Scientist: What stands out on this target is a strand with three phenylalanines in four residues, a greasy patch beside positively charged helices. The protein is phosphopantetheine adenylyltransferase from Bdellovibrionales, an enzyme of coenzyme A synthesis. Here are the sequences.

Target: MKAAVYSGSFDPITLGHVDIIRRVQPFFQPLTVLVASAEGKQYFFSLEERVNLVKKSLDGLNVEVQACPGLVVDKARELGAQVLIRGLRGVSDFENERAMAQLNKKLAPEIETFFVFSSPEQAATSSRLVKEIARGGGALEGLLPQPVIEALKKRRVL

Starting binder, a 91-residue minibinder: MEEVIKALRELLEEVKDEEESLEKEIEILEGIAKFALETYKGGEEWYAAVIGNFLFMMKLFEDENGEDYVDLFVENEKTGKTASKTVKLER

This is the structural model for those sequences.
Amino acid sequence: MKAAVYSGSFDPITLGHVDIIRRVQPFFQPLTVLVASAEGKQYFFSLEERVNLVKKSLDGLNVEVQACPGLVVDKARELGAQVLIRGLRGVSDFENERAMAQLNKKLAPEIETFFVFSSPEQAATSSRLVKEIARGGGALEGLLPQPVIEALKKRRVL
Amino acid sequence: MEEVIKALRELLEEVKDEEESLEKEIEILEGIAKFALETYKGGEEWYAAVIGNFLFMMKLFEDENGEDYVDLFVENEKTGKTASKTVKLER
Repeated sequence: MKAAVYSGSFDPITLGHVDIIRRVQPFFQPLTVLVASAEGKQYFFSLEERVNLVKKSLDGLNVEVQACPGLVVDKARELGAQVLIRGLRGVSDFENERAMAQLNKKLAPEIETFFVFSSPEQAATSSRLVKEIARGGGALEGLLPQPVIEALKKRRVL
Repeated sequence: MEEVIKALRELLEEVKDEEESLEKEIEILEGIAKFALETYKGGEEWYAAVIGNFLFMMKLFEDENGEDYVDLFVENEKTGKTASKTVKLER
């Protein structure tokens, strides 16, 4: 089976992310989940916190989890990955991601990019998350992994 | 599954340039199609890939009668040639 990486910011990881990772994992060995950090971008959780939440949320899946503070394509080459997997919320984001995939192909010709689009329900998670936090978090179990809900409670956001 | 994979191979043969070898591209795209078909739960789902010189897009959907379909689209980004096909899924 081909080696792959799945990259994202995961701030935080959602059940939508878990679903995509669970669905793709059987087709790639190894599958490494890369927790990305872009310079200049502010995150709710630190890189270390996001890595820990991803590991806990993917417990029981045959995946590795690593921090990726630099370029994802460079880390993918270092790991010997043949496929870079991206989860997208909608077709409107695709043109920017297509352009990046073309650049990554020039930088690392051995790596192909595969896109999985989230379901319409999962694509709306950010809006639903804000509403559920405002309502005291009662429905967050349908949106977020339990470790993420616990982390939000510790931060007194809930 | 068989029909979708056959259609994919035909589309790639249609848009490839000259004597391009497509063994790597076919293997990856067949894996994507297999994943999509095995995990499909109804409704509308999209997949895409940029593999070699090719843009690939795949849409799974159901019509008003509940019949499932796959739209396949391939573009050779080097030449601009495109091909597409709709395949009915049998269950």

Colleague: The phenylalanines are F114, F115 and F117, with V116 between them. Around them lie target helix residues including R23, F27, F94, R98 and Q102. All structures and all changes in binding here are computed; none is measured. The starting binder has no pose the model trusts, so its contacts can't be read yet.

Scientist: Take the first variant, then: K to M at position 34 in binder helix 2, with V to Y at position 50 and I to H at position 51 in strand 1. What happens?

Colleague: Predicted affinity decreases, and the parent stays as it is. The variant has no trustworthy pose either. Three edits arrive together, so the drop can't be pinned on the lost lysine charge, the large tyrosine ring or the polar histidine.

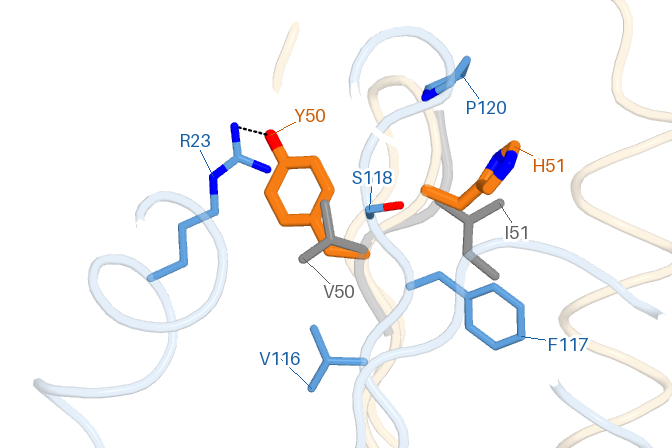
Close-up of V50Y and I51H, with the old side chains in gray, the new ones in orange and target residues R23, V116, F117, S118 and P120 in blue. Each close-up shows one of several predicted models, with close polar atoms joined by dashes; the discussion ignores those that don't recur across predictions.

Scientist: Next is a single edit in binder strand 1, A to V at position 48. The old contacts are still unreadable. Does a slightly larger greasy side chain help?

Colleague: No, this variant is less likely to bind, by the model, and the alanine is kept. The new pose is as uncertain as the old. Valine is bulkier than alanine, so crowding is a possible reason, but no contact confirms it.

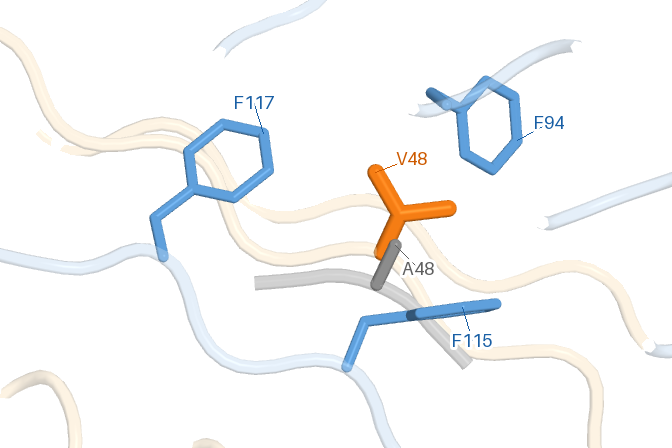
Close-up of A48V, with target residues F94, F115 and F117.

Scientist: Now F to D at position 35, in binder helix 2. That swaps a large aromatic ring for a small negative charge, again with no reliable contacts for the old residue.

Colleague: Predicted affinity stays about level, so the edit is not carried forward. D35 has no lasting contact with the target. With the parent's own placement unsettled, this result says little about what F35 contributes.

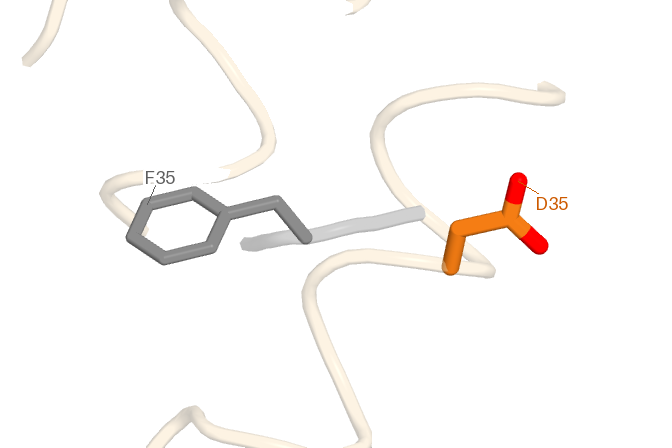
Close-up of F35D, with no target residue near enough to be drawn.

Scientist: The next variant pairs T to S at position 39, in helix 2, with Y to E at position 47, in strand 1. One edit is mild; the other replaces an aromatic ring with an acid. What do they do?

Colleague: Together they leave predicted affinity roughly unchanged, and the parent stands. Neither the old nor the new residues can be placed reliably, so the contacts offer no explanation. One edit could even be offsetting the other.

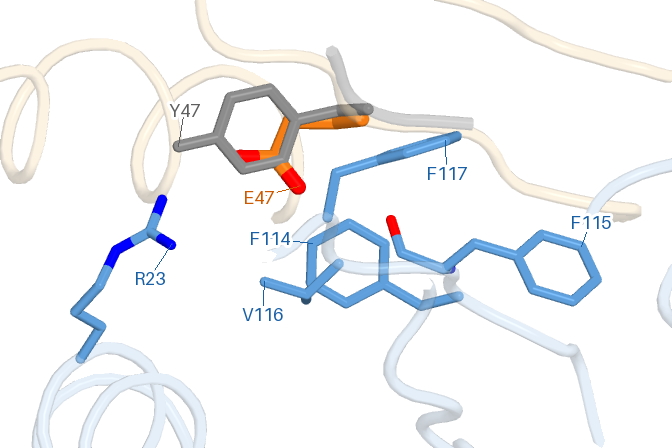
Close-up of Y47E, with target residues R23, F114, F115, V116 and F117.

Scientist: Then come E to K at position 38, in helix 2, and V to H at position 50, in strand 1. The first reverses a charge and the second makes a greasy position polar. The old contacts remain unknown.

Colleague: Predicted affinity is lower, so both edits are dropped. The pose is still unclear. This site is rich in arginine and lysine, so a new lysine may be unwelcome, but the histidine could equally be to blame.

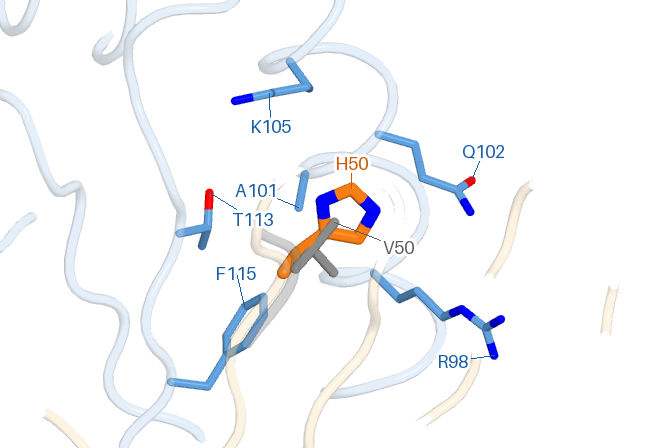
Close-up of V50H, with target residues R98, A101, Q102, K105, T113 and F115.

Scientist: Here are three edits on three strands: A to F at position 49, L to Y at position 55 and E to L at position 75. Two add aromatic bulk and one removes a negative charge. Is that better for a greasy patch?

Colleague: By the model, it is less likely to bind than the parent, which stays. No contacts can be read on either side of the comparison. The added bulk and the lost charge are both candidates, and nothing here separates them.

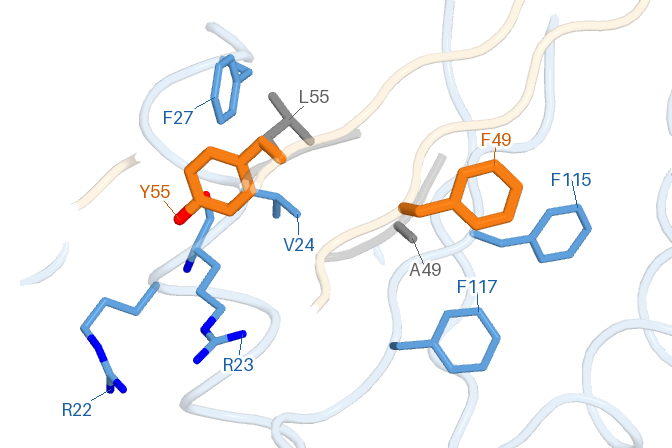
Close-up of L55Y and A49F, with target residues R22, R23, V24, F27, F115 and F117.

Scientist: Moving to binder helix 1, the edit is I to Y at position 5. I can't say what the isoleucine touches.

Colleague: Predicted affinity increases, and Y5 joins the parent. Yet Y5 itself makes no steady contact with the target, so the contacts don't explain the gain. What does change is that the new parent has a readable pose, so from here we can say what its residues touch.

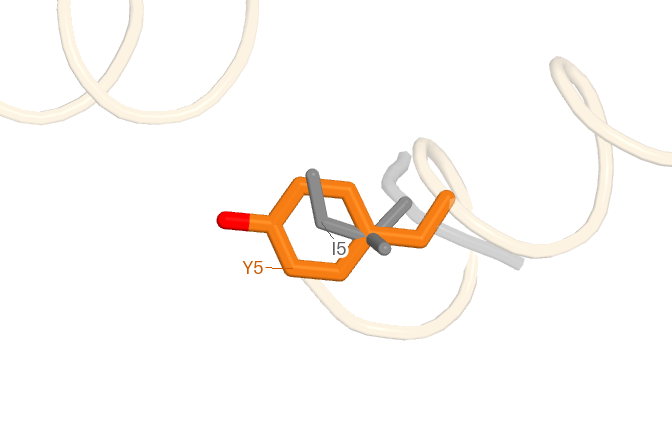
Close-up of I5Y, with no target residue near enough to be drawn.

Scientist: Then back to position 35, this time F to Y. In the new parent, F35 packs against target residues R23, V24, F27 and F114. Tyrosine keeps the ring and adds a hydroxyl. Does it hold?

Colleague: Predicted affinity drops, and F35 stays. The variant loses its reliable pose, so Y35's contacts can't be read. The likely problem is a polar group placed among mostly greasy neighbors. The earlier aspartate came out level, but against a parent with no settled pose, so it is a weak counterexample.

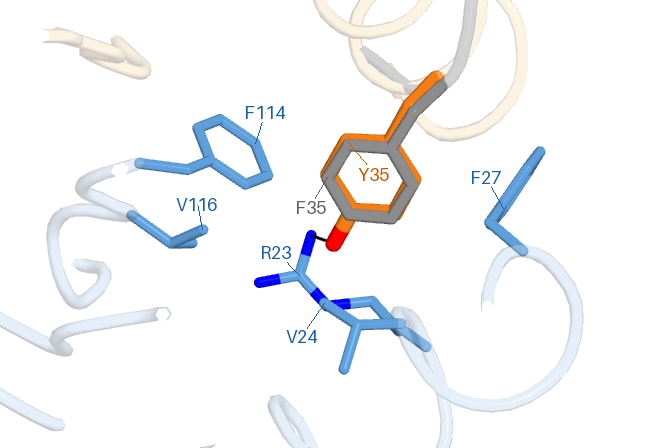
Close-up of F35Y, with target residues R23, V24, F27, F114 and V116.

Scientist: Position 50 again, now V to K. The valine packs on the target's A101, and its backbone pairs with the backbone of T113. What does a long, charged side chain do there?

Colleague: The model makes this variant far less likely to bind, and V50 remains. The confident pose is gone too. K105 and R98 are close by on the target, so a likely reason is positive charge meeting positive charge, along with the loss of a greasy contact.

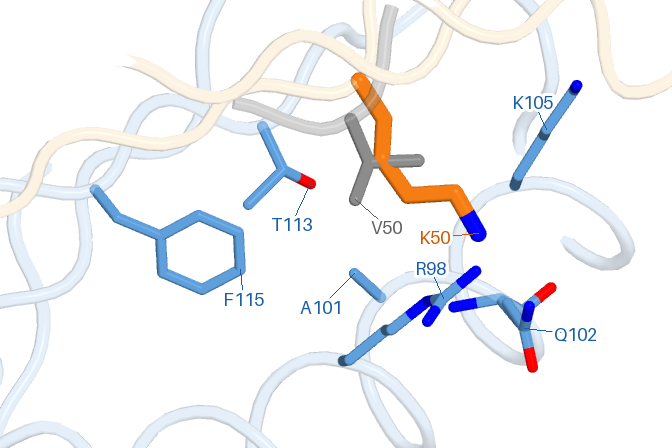
Close-up of V50K, with target residues R98, A101, Q102, K105, T113 and F115.

Scientist: In strand 2, the edit is M to Q at position 57. The methionine packs on the target's F94, so I'd expect a polar replacement to matter.

Colleague: Predicted affinity is higher, and Q57 enters the parent. It touches F94 only lightly, less than the methionine did. The contacts therefore don't account for the gain; they show only that strong packing at this spot isn't required.

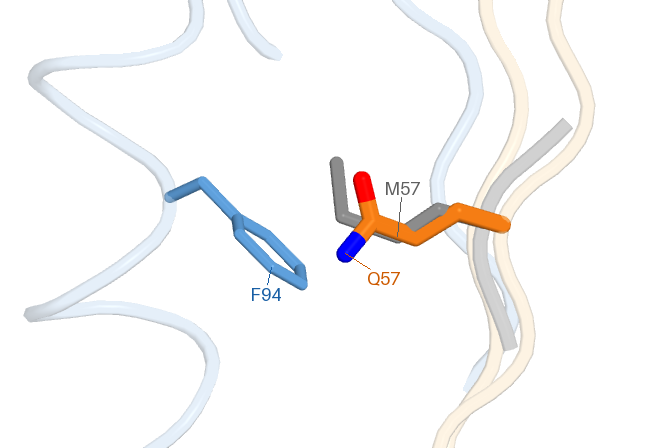
Close-up of M57Q, with target residue F94.

Scientist: Position 48 returns with A to G. The alanine packs on F94 and F115, and its backbone bonds to that of F115. Glycine removes the side chain altogether.

Colleague: This one is less likely to bind, by the model, so A48 is retained. G48 keeps the backbone bond to F115 but loses the packing on both phenylalanines. Valine lowered the prediction as well, so a side chain of alanine's size seems to suit this position.

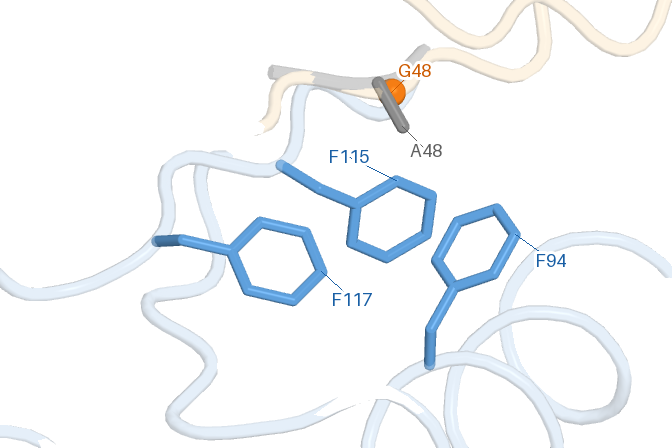
Close-up of A48G, with target residues F94, F115 and F117.

Scientist: Now a loop residue, E to R at position 77. The glutamate forms a salt bridge with the target's R98 and a hydrogen bond to Q102. What if its charge is reversed?

Colleague: Predicted affinity falls steeply, and E77 stays. No dependable pose survives for R77. The probable reason is simple: an attraction to R98 becomes a repulsion between two arginines.

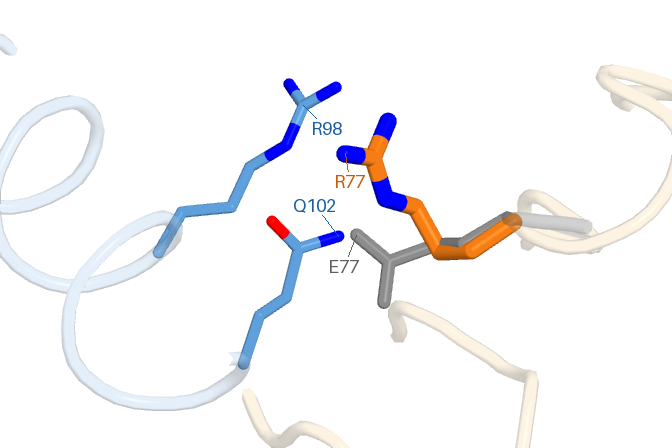
Close-up of E77R, with target residues R98 and Q102.

Scientist: Next are three edits at once: L to V at position 8 in helix 1, W to R at position 46 and V to L at position 50 in strand 1. L8 has no steady contact. W46 packs on F117 and pairs with its backbone, while V50 packs on A101 and pairs with the backbone of T113.

Colleague: Predicted affinity increases, and all three enter the parent. V8 still touches nothing steadily, and R46 keeps both of W46's contacts. L50 keeps V50's contacts and adds packing on Q102, while the unedited A49 now packs on F114. Leucine's extra length may help, but the gain belongs to the set.

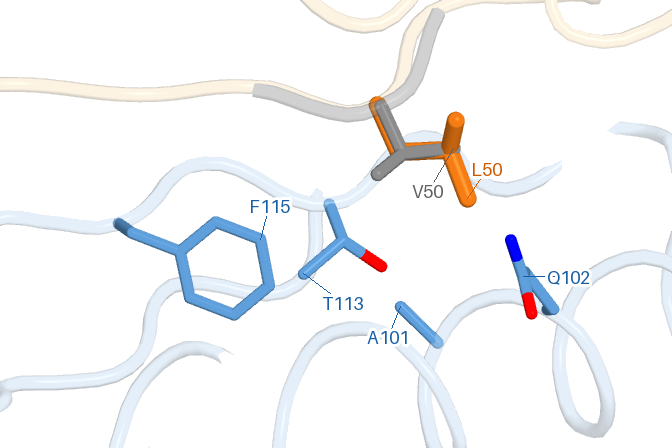
Close-up of V50L, with target residues A101, Q102, T113 and F115.

Scientist: So position 50 is now leucine, packing on A101 and Q102. Would L to Y there, tested alone, reach further still?

Colleague: No, predicted affinity decreases, and L50 is kept. Y50 still packs on A101 and holds the backbone bond to T113, but it loses Q102. The bulky, partly polar ring seems to suit this spot less well than a flexible greasy chain.

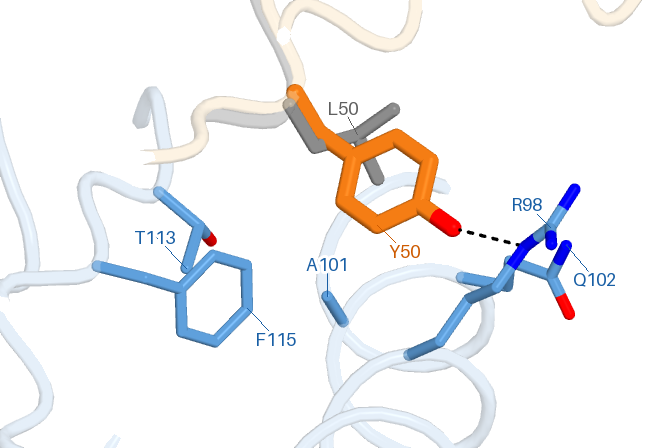
Close-up of L50Y, with target residues R98, A101, Q102, T113 and F115.

Scientist: Two small edits in helix 2 follow: I to L at position 26 and A to V at position 36. Neither old residue has a steady contact with the target.

Colleague: The pair is more likely to bind, by the model, and both edits join the parent. L26 still has no steady contact, and V36 only grazes F114. Meanwhile the neighboring E27, itself unedited, gains packing and a salt bridge with the target's K2. That pairing of opposite charges may contribute, though neither edit can be credited alone.

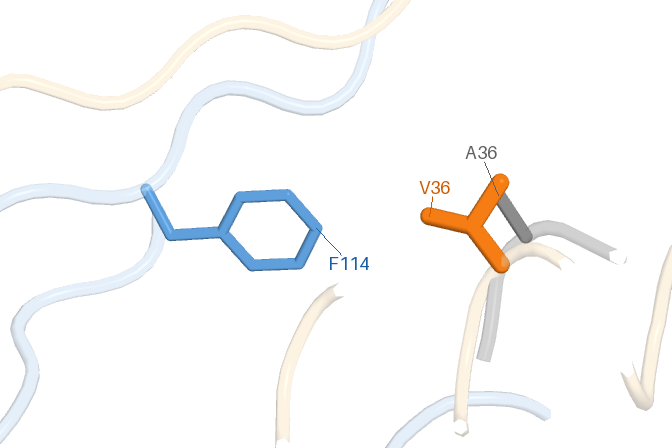
Close-up of A36V, with target residue F114.

Scientist: What about V to L at position 4, in helix 1, with V to F at position 87, in strand 4? Both old residues lie away from any steady target contact.

Colleague: Predicted affinity barely moves, so the parent is unchanged. L4 and F87 make no steady contact either, which fits a flat result. Q57 packs more firmly on F94 here, with no visible benefit.

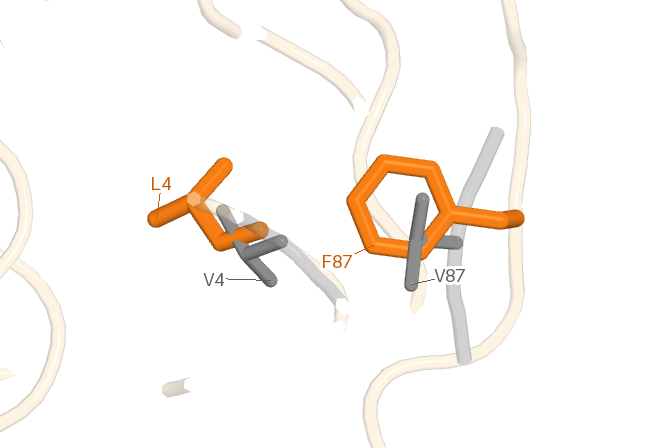
Close-up of V4L and V87F, with no target residue near enough to be drawn.

Scientist: And R to D at position 9, in helix 1, with G to E at position 31, in helix 2? Again, neither old residue touches the target steadily, and both edits add negative charge.

Colleague: Predicted affinity is much lower, and neither edit is kept. D9 does form a salt bridge with K2, but the whole pose shifts. E27 loses K2 and I28 loses its packing on E112, while E44, E45 and L50 pick up new contacts on P120, R23 and F115. One new salt bridge evidently doesn't make up for the disturbance, and the two edits can't be told apart.

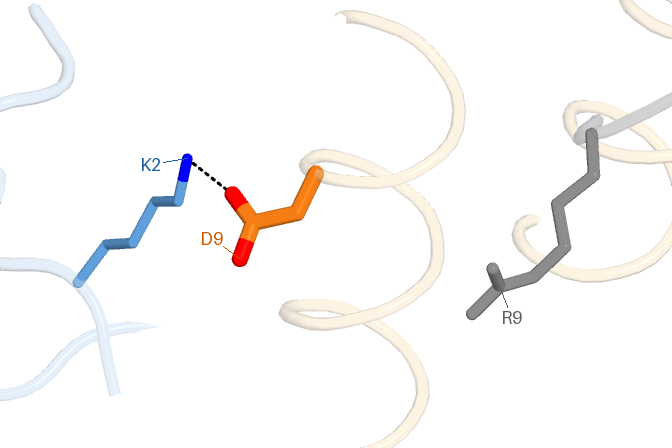
Close-up of R9D, with target residue K2.

Scientist: Which design comes out best overall?

Colleague: The parent as it now stands, carrying I5Y, L8V, I26L, A36V, W46R, V50L and M57Q. Its predicted affinity is far higher than the starting binder's, and its modelled interface is confident.

Best design: MEEVYKAVRELLEEVKDEEESLEKELEILEGIAKFVLETYKGGEERYAALIGNFLFQMKLFEDENGEDYVDLFVENEKTGKTASKTVKLER

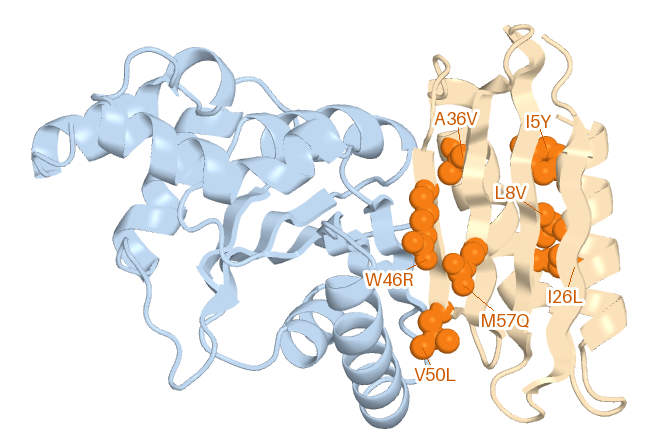
The whole final complex, with the target in pale blue, the binder in pale orange and the side chains that differ from the start as orange spheres.

Scientist: So what does this target want from a binder?

Colleague: The predictions favor a strand laid along the phenylalanine strand, with binder positions 46, 48 and 50 bonding through their backbones to F117, F115 and T113. Position 48 wants alanine, since both glycine and valine lower the prediction. Position 50 wants a greasy, unbranched-ring-free chain such as leucine: lysine is strongly disfavored and tyrosine loses out, though leucine's own gain came with other edits.

Helix 2 supplies the greasy side, with I32 on F114 and F35 among R23, V24, F27 and F114. Phenylalanine looks better than tyrosine at 35, although the early aspartate result leaves some doubt.

Acids suit the target's positive residues: E77 and E75 pair with R98, E45 with R23 and E27 with K2. Only E77 is tested alone, and reversing its charge is very costly in the model. So the predictions favor avoiding positive charge near R98 and K105, and polar or oversized side chains where the fit is already close. They also advise caution with edits away from the interface, since some help and others come with a shifted pose, for reasons the contacts don't always show.